# Fitting a minibinder to a GAF domain

How can a helical binder grip a surface that mixes small hydrophobic patches with charged side chains and exposed backbone? Covering nonpolar groups is favorable, but any polar group buried along the way loses its water and needs a new partner. Our target, a GAF domain-containing protein from the Terrabacteria group, poses this problem to a 66-residue minibinder.

Target sequence: MYEDFPRGATRAAHYSRFLELIRAYMDRDLPAIANLANFAALVAECFDDINWAGFYLFDGVKLTLGPFQGKPACTTITLDRGVCGRAATLQETVVVPDVRRFPGHIACDEASRSEIVVPLVVKGTLFGVLDVDSASLARFGEAERETLEAAAQVFIDIDPSL

Starting binder: GPVTPEQIAEVKELFDYYKEKYKEARANGDEAKAKDHEDMMLAILTDEDFSPYLGDQKAEFEALVQ

Folding the sequences together gives this model.
Amino acid sequence: MYEDFPRGATRAAHYSRFLELIRAYMDRDLPAIANLANFAALVAECFDDINWAGFYLFDGVKLTLGPFQGKPACTTITLDRGVCGRAATLQETVVVPDVRRFPGHIACDEASRSEIVVPLVVKGTLFGVLDVDSASLARFGEAERETLEAAAQVFIDIDPSL
Amino acid sequence: GPVTPEQIAEVKELFDYYKEKYKEARANGDEAKAKDHEDMMLAILTDEDFSPYLGDQKAEFEALVQ
């Protein structure tokens, strides 16, 4: 069940609606891949000024591309690479206002300038990461971080399994 | 194009976010996390697009990390 955002709504209104939609779509009885596909689509619909939103899934060794919206991306990411690897290693959200200044950054998409990565930790074990990119500098601040972390927690709370 | 006042404000908030994470990591004795957060603060402070607006944050960083 999906509805377009009201015309002219603020970012705060869009983020509130996004969380309502996430709660409506995340379903314990669906496979994780279906839930994450809708999650990525909802990020792409509810966040302006982004060029990629998606997931990388952890297999115990590395991150592999999961459901996403945007252009083709890196297929695998080792934990020693990039913002995704850092967030996975720390198991903490990493917000990068300028990817060109991030230590160890390797561009998978030349258009991206800022990035947020939210780790998905289920019962103490890394499940994967949520990765959202923008072509604008400093796109992701406190409001975006808190919103994406809350949405990720809704997914985590359904106790997903591959 | 040039950075906007909104982008500058967000970068200052992100500096504060990493500053608090650094303090927390130091308080917990987690030197690896503290170093990661220090590197993020430094990356923000040396960013050519933002550094002209971050004089107060630079002074705060120098006092914090010695």

Every structure here is predicted, and every binding outcome is computed rather than measured. Each step changes the parent sequence, meaning the best design so far, and is compared with it.

## 1. Q7E/T46S

Binder Gln7, in helix 1, hydrogen-bonds to the backbone of target Leu137, and binder Thr46, in helix 2, to target Arg101. The Q7E/T46S variant is predicted to bind far less tightly and is dropped. Ser46 still bonds through its backbone, but Glu7 loses its bond. Glutamate's inability to donate a hydrogen bond is a plausible cause.

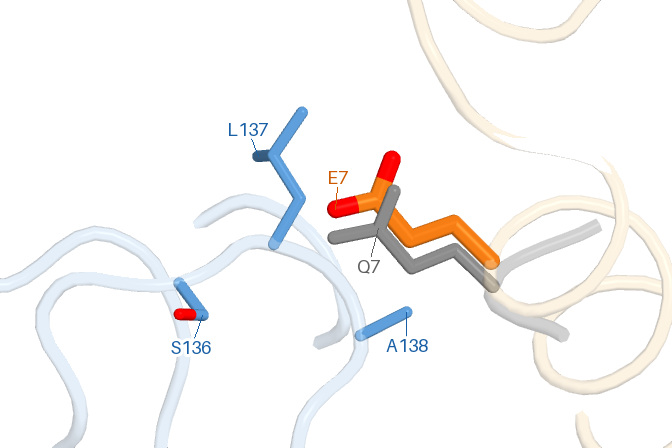
Q7E beside target Leu137 and Ala138, with the old side chain gray, the new one orange and the target blue. These views use one predicted model apiece and draw its polar contacts as dashes; some don't hold up in repeat predictions, and the text doesn't count them.

## 2. V11F/L14E

In helix 1, Val11 and Leu14 rest on target Pro97, and Leu14 also meets target Val95. Put simply, V11F/L14E makes the modelled grip far weaker. Both new side chains keep those contacts, and Phe11 adds target Ala138, but binder Gln7 loses its hydrogen bond. A carboxylate on a nonpolar patch, or crowding by the ring, may be responsible.

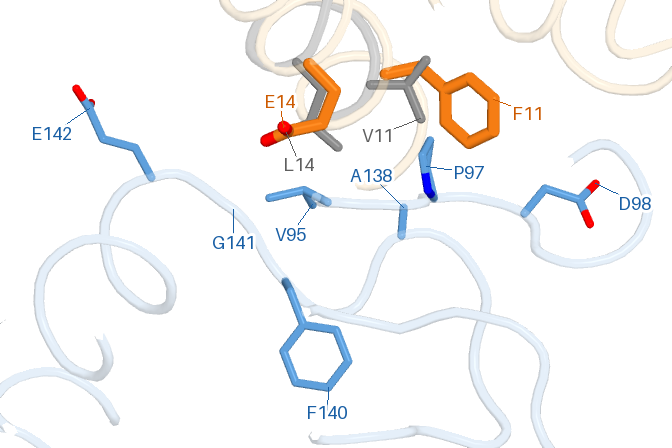
V11F/L14E near target Val95, Pro97 and Ala138.

## 3. M40L/A43M

In helix 2, Met40 lies against target Phe102, while Ala43 only grazes target Arg101. M40L/A43M is predicted to strengthen binding and becomes the parent sequence. Leu40 makes only light contact, but Met43 reaches target Val96, Arg101 and Phe102. The long, flexible side chain probably covers surface that alanine leaves open, although neither change is tested alone.

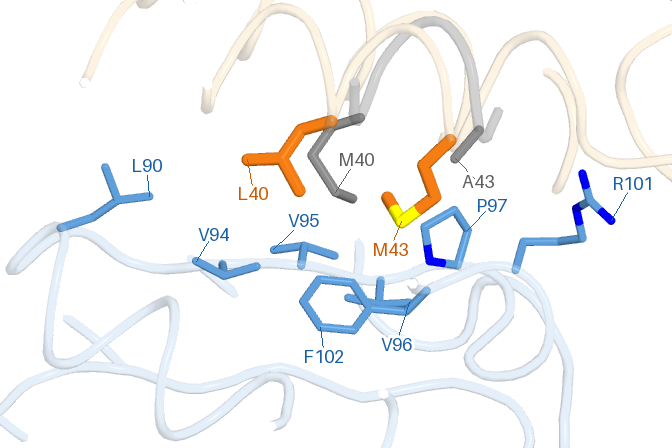
M40L/A43M near target Val96, Arg101 and Phe102.

## 4. V11L/Y17F

Binder Val11 touches target Pro97, and Tyr17, further along helix 1, leans on target Arg145. The computed interaction is essentially unaffected by V11L/Y17F, so the parent stays. Both replacements keep these contacts, suggesting that the Tyr17 hydroxyl adds little here.

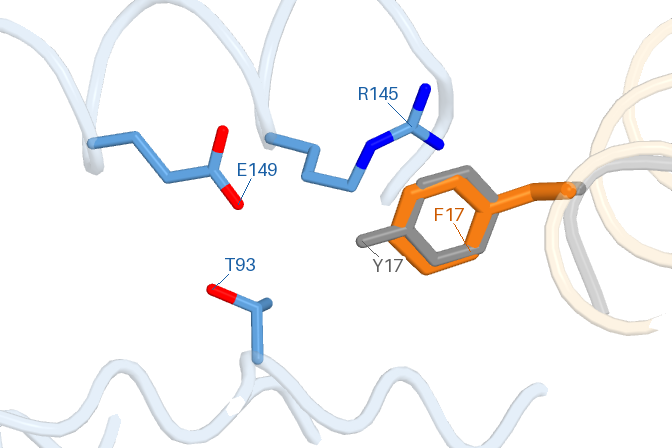
Y17F beside target Thr93 and Arg145.

## 5. L14A/Y17H

Binder Leu14 covers target Val95 and Pro97, while Tyr17 meets target Arg145. The L14A/Y17H variant is expected to bind less tightly. His17 retains the arginine contact, but Ala14 scarcely reaches the proline, so lost hydrophobic packing is a likely cost.

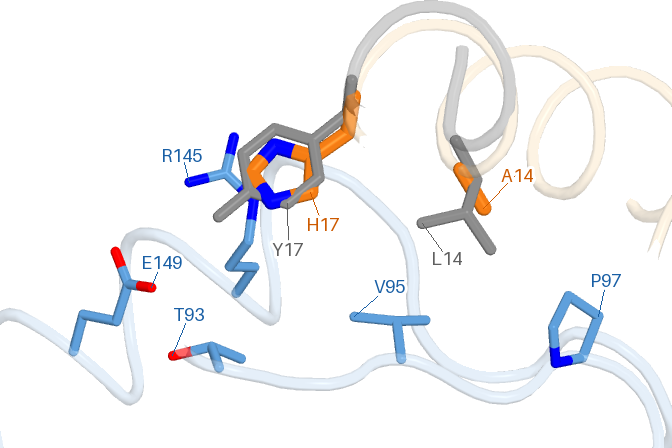
L14A/Y17H near target Val95, Pro97 and Arg145.

## 6. L40F/D49N

Binder Leu40 brushes target Leu90, Val94 and Phe102. In a binder loop, Asp49 touches target Leu137 and sits near the like charge of target Asp98. L40F/D49N leaves the modelled grip much as before and is not kept. Phe40 packs more fully and Asn49 hydrogen-bonds to target Asp98, while binder Lys33 leaves target Leu90. Gains and losses may cancel.

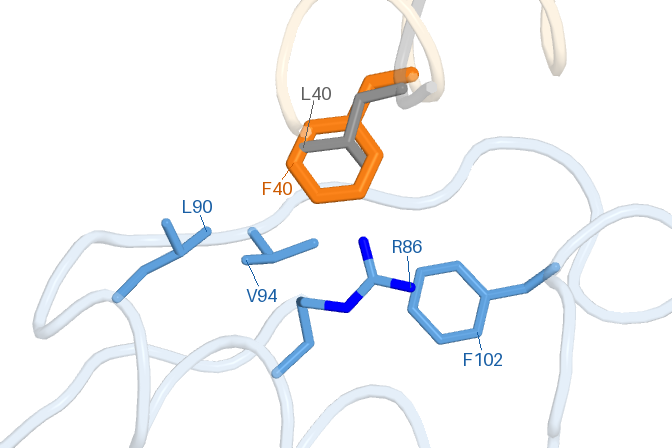
L40F among target Arg86, Leu90, Val94 and Phe102.

## 7. Y18F/K21R

In helix 1, Tyr18 hydrogen-bonds to the backbone of target Val95, and Lys21 lies against target Glu92. Y18F/K21R is predicted to weaken binding greatly. Arg21 forms a salt bridge with that glutamate, but Phe18 hardly touches the valine. Losing the hydroxyl's bond may contribute, though the bulkier arginine could also carry a cost.

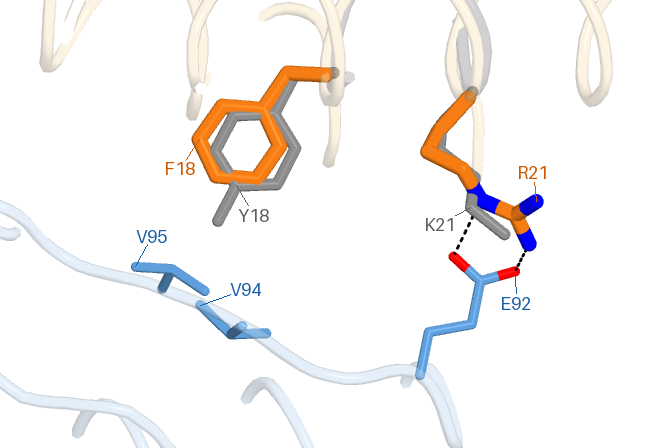
Y18F/K21R beside target Glu92 and Val95.

## 8. Q7E/M43A

Binder Gln7 bonds to the backbone of target Leu137, and Met43 spans target Val96, Arg101 and Phe102. With Q7E/M43A, the computed interaction suffers badly. Glu7 loses the bond and Ala43 gives up most of the packing. Both could matter, but Q7E also accompanies a large loss in step 1, so we cannot assign methionine's share.

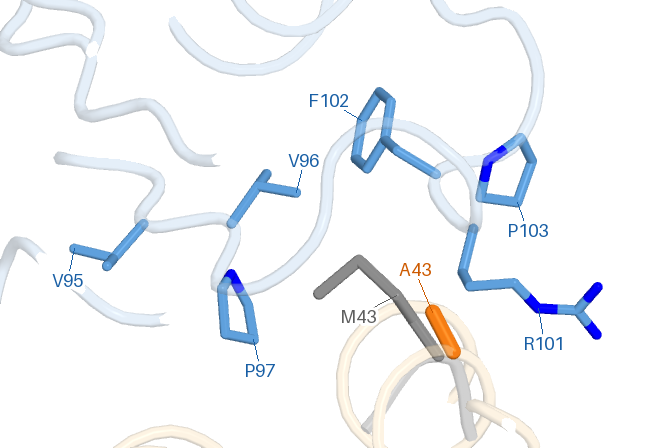
M43A near target Val96, Arg101 and Phe102.

## 9. Y17F/K21D

Binder Tyr17 contacts target Arg145, and Lys21 contacts target Glu92. The Y17F/K21D variant is predicted to bind far less tightly. Phe17 keeps its contact, whereas Asp21 brings a negative charge close to the glutamate. Since Y17F is tolerated in step 4, repulsion is the likelier explanation.

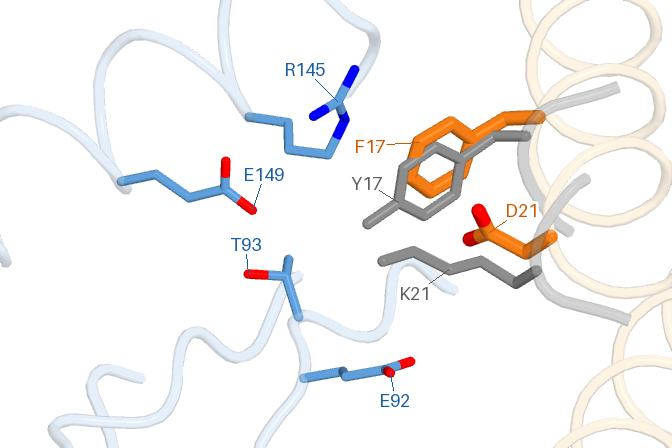
Y17F/K21D near target Glu92 and Arg145.

## 10. Y17W/Y18I

The binder's adjacent tyrosines engage target Arg145 and the backbone of target Val95. In short, Y17W/Y18I makes predicted binding much weaker. The variant cannot be placed reliably on the target, so there are no trustworthy contacts to explain the loss.

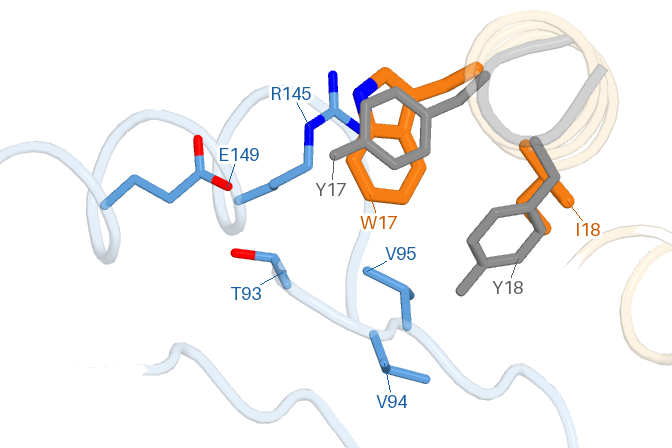
Y17W/Y18I with target Val95 and Arg145.

## 11. D47M/F50L

In the binder loop, Asp47 lies against target Arg101 and the similarly charged target Asp98, while Phe50 touches target Leu137. D47M/F50L is predicted to weaken binding. Met47 settles on target Pro97 and Asp98, but Leu50 finds no lasting contact. Losing the aromatic ring may outweigh any relief from repulsion.

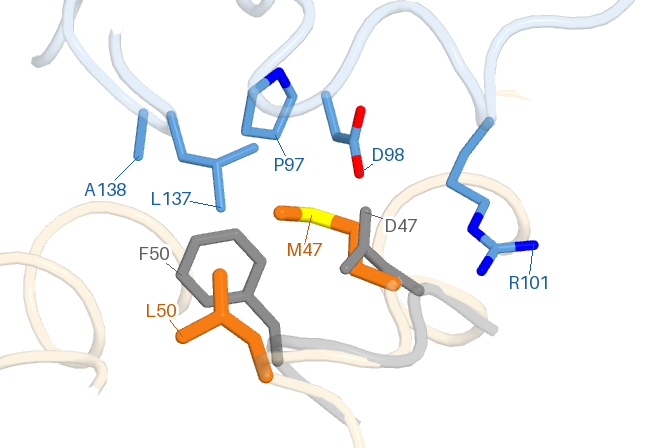
D47M/F50L near target Pro97, Asp98 and Leu137.

## 12. D36Y/M43L

In helix 2, Asp36 touches target Leu90, and Met43 covers target Val96, Arg101 and Phe102. The modelled interaction is about the same with D36Y/M43L, and the parent stays. Tyr36 adds target Arg86 and Thr89, while Leu43 loses only the valine. Leucine may be an adequate substitute, or the changes may offset each other.

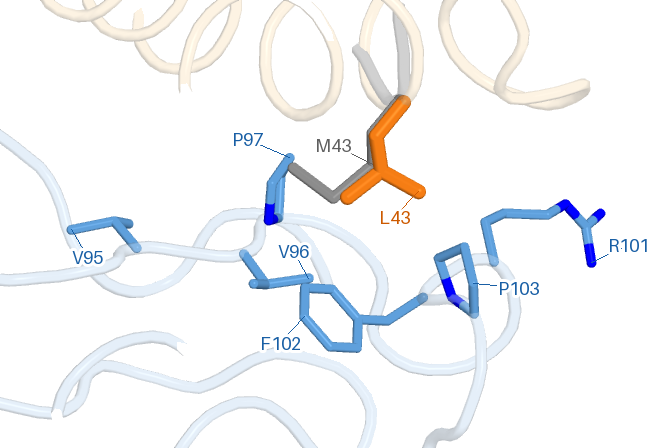
M43L beside target Val96, Arg101 and Phe102.

## 13. Y18M/T46Y

Binder Tyr18 hydrogen-bonds to the backbone of target Val95, and Thr46 to target Arg101. The Y18M/T46Y variant is expected to bind less tightly. Neither new side chain stays in contact with the target, so either lost bond could account for the decline.

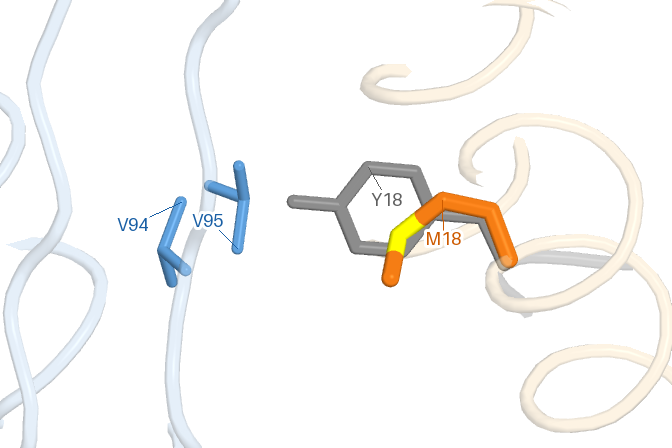
Y18M beside target Val94 and Val95.

## 14. E10N/D49N

Glu10, in helix 1, skims target Gly141 and Glu142, while binder Asp49 sits close to target Asp98. E10N/D49N tightens the modelled grip and becomes the parent sequence. Asn10 hydrogen-bonds to the backbone of target Ala138 and Arg139 and rests on target Phe140 and Gly141. Binder Asn49 bonds to target Asp98, and binder Glu13 and Tyr17 gain bonds to the target backbone.

Amides probably suit these acidic surroundings because they remove negative charge and supply hydrogen-bond donors. D49N brings no net gain in step 6, which points toward E10N without isolating it.

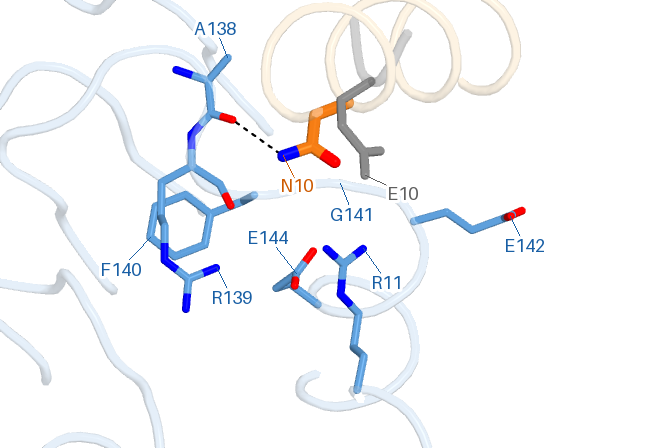
E10N beside target Ala138, Arg139, Phe140 and Gly141.

## 15. Q7E/F50D

Binder Gln7 holds the backbone of target Leu137, and Phe50 now covers target Pro97, Leu137 and Ala138. Q7E/F50D is predicted to weaken binding. Glu7 again loses its bond, and Asp50 makes no stable contact, probably because a short, charged side chain suits this nonpolar patch poorly.

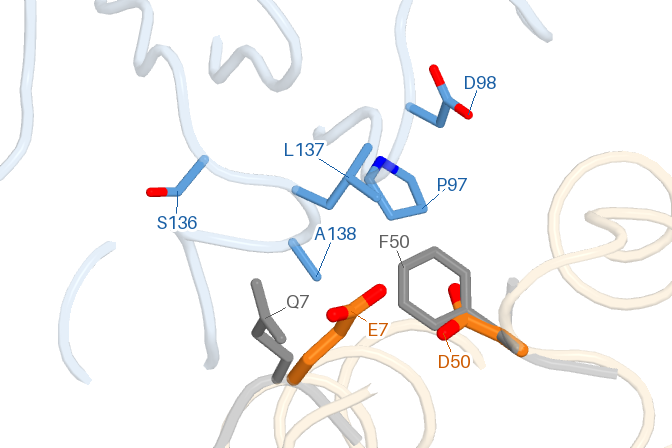
Q7E/F50D near target Pro97, Leu137 and Ala138.

## 16. Q7E/Y18F

Binder Gln7 and Tyr18 bond to the target backbone at Leu137 and Val95, respectively. The computed interaction suffers with Q7E/Y18F. Both bonds disappear, and new packing elsewhere apparently fails to compensate.

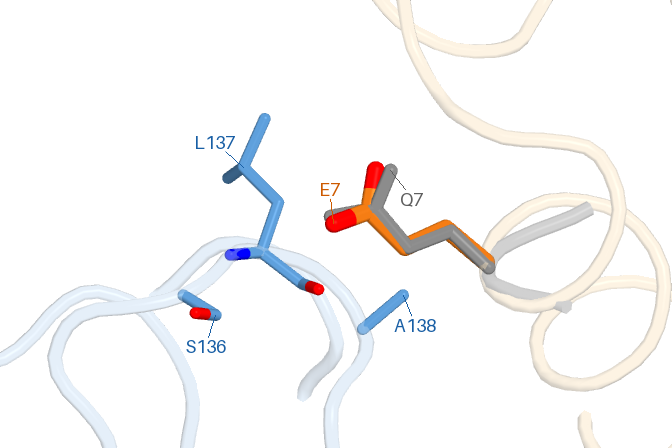
Q7E beside target Ser136, Leu137 and Ala138.

## 17. Y18D/D36A

Binder Tyr18 bonds to the backbone of target Val95, and Asp36 touches target Leu90. The Y18D/D36A variant is predicted to bind about as tightly as the parent, which stays. Ala36 keeps its contact and Leu40 gains target Val94, but Asp18 disengages. The contacts do not explain this tolerance, and it warns us against calling the Tyr18 bond indispensable.

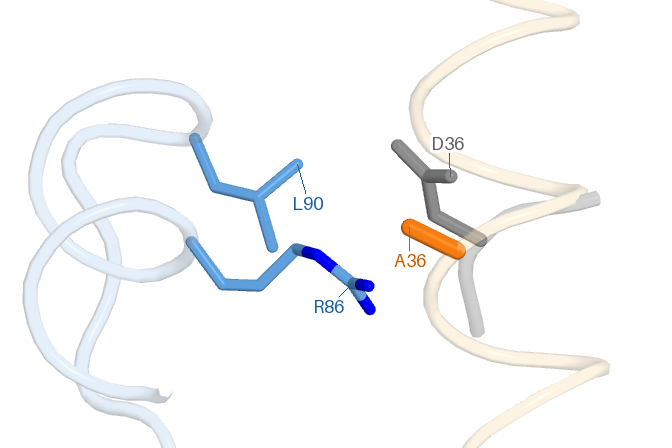
D36A near target Arg86 and Leu90.

## 18. Q7R/L14M

Binder Gln7 bonds to the backbone of target Leu137, and Leu14 covers target Val95 and Pro97. Q7R/L14M leaves the modelled grip about as it was and is not kept. Arg7 preserves the bond and forms a salt bridge with the target's own Asp49, but approaches the positive target Arg139. Met14 keeps the valine and trades the proline for target Gly141 and Glu142. Retaining a donor and a sizeable hydrophobic side chain may be enough.

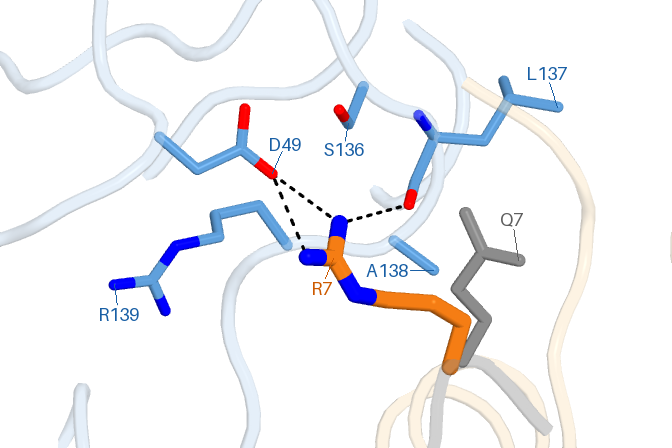
Q7R among target Asp49, Leu137 and Arg139.

## The resulting design

The best design comes from step 14 and carries E10N/M40L/A43M/D49N. It is predicted to bind far better than the starting binder, with a confidently modelled interface.

Final binder: GPVTPEQIANVKELFDYYKEKYKEARANGDEAKAKDHEDLMLMILTDENFSPYLGDQKAEFEALVQ

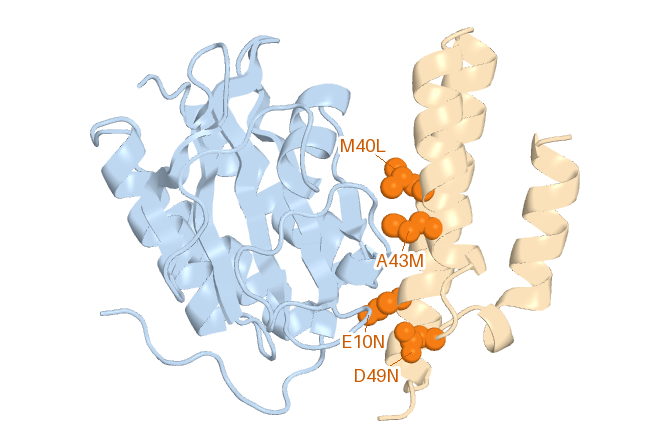
The final complex, with the target pale blue, the binder pale orange and the changed side chains as orange spheres.

## What this target wants

Because the changes come in pairs, preferences at single positions remain inferences. The predictions favor hydrogen-bond donors facing the target's loops: glutamine or arginine at binder position 7, and asparagine at 10 and 49. They also favor hydrophobic cover, with leucine or methionine at binder position 14 against target Val95 and at 43 against target Phe102, and phenylalanine at 50 against target Leu137.

Elsewhere on the binder, they support tyrosine or phenylalanine at 17 and lysine at 21. Tyrosine is the safer choice at 18, despite one tolerated replacement, while 36 and 40 appear permissive.

The predictions disfavor shrinking the hydrophobic side chains, and especially placing acids at binder positions 7, 14, 21 or 50, where a carboxylate faces a backbone acceptor, a nonpolar patch or another negative charge.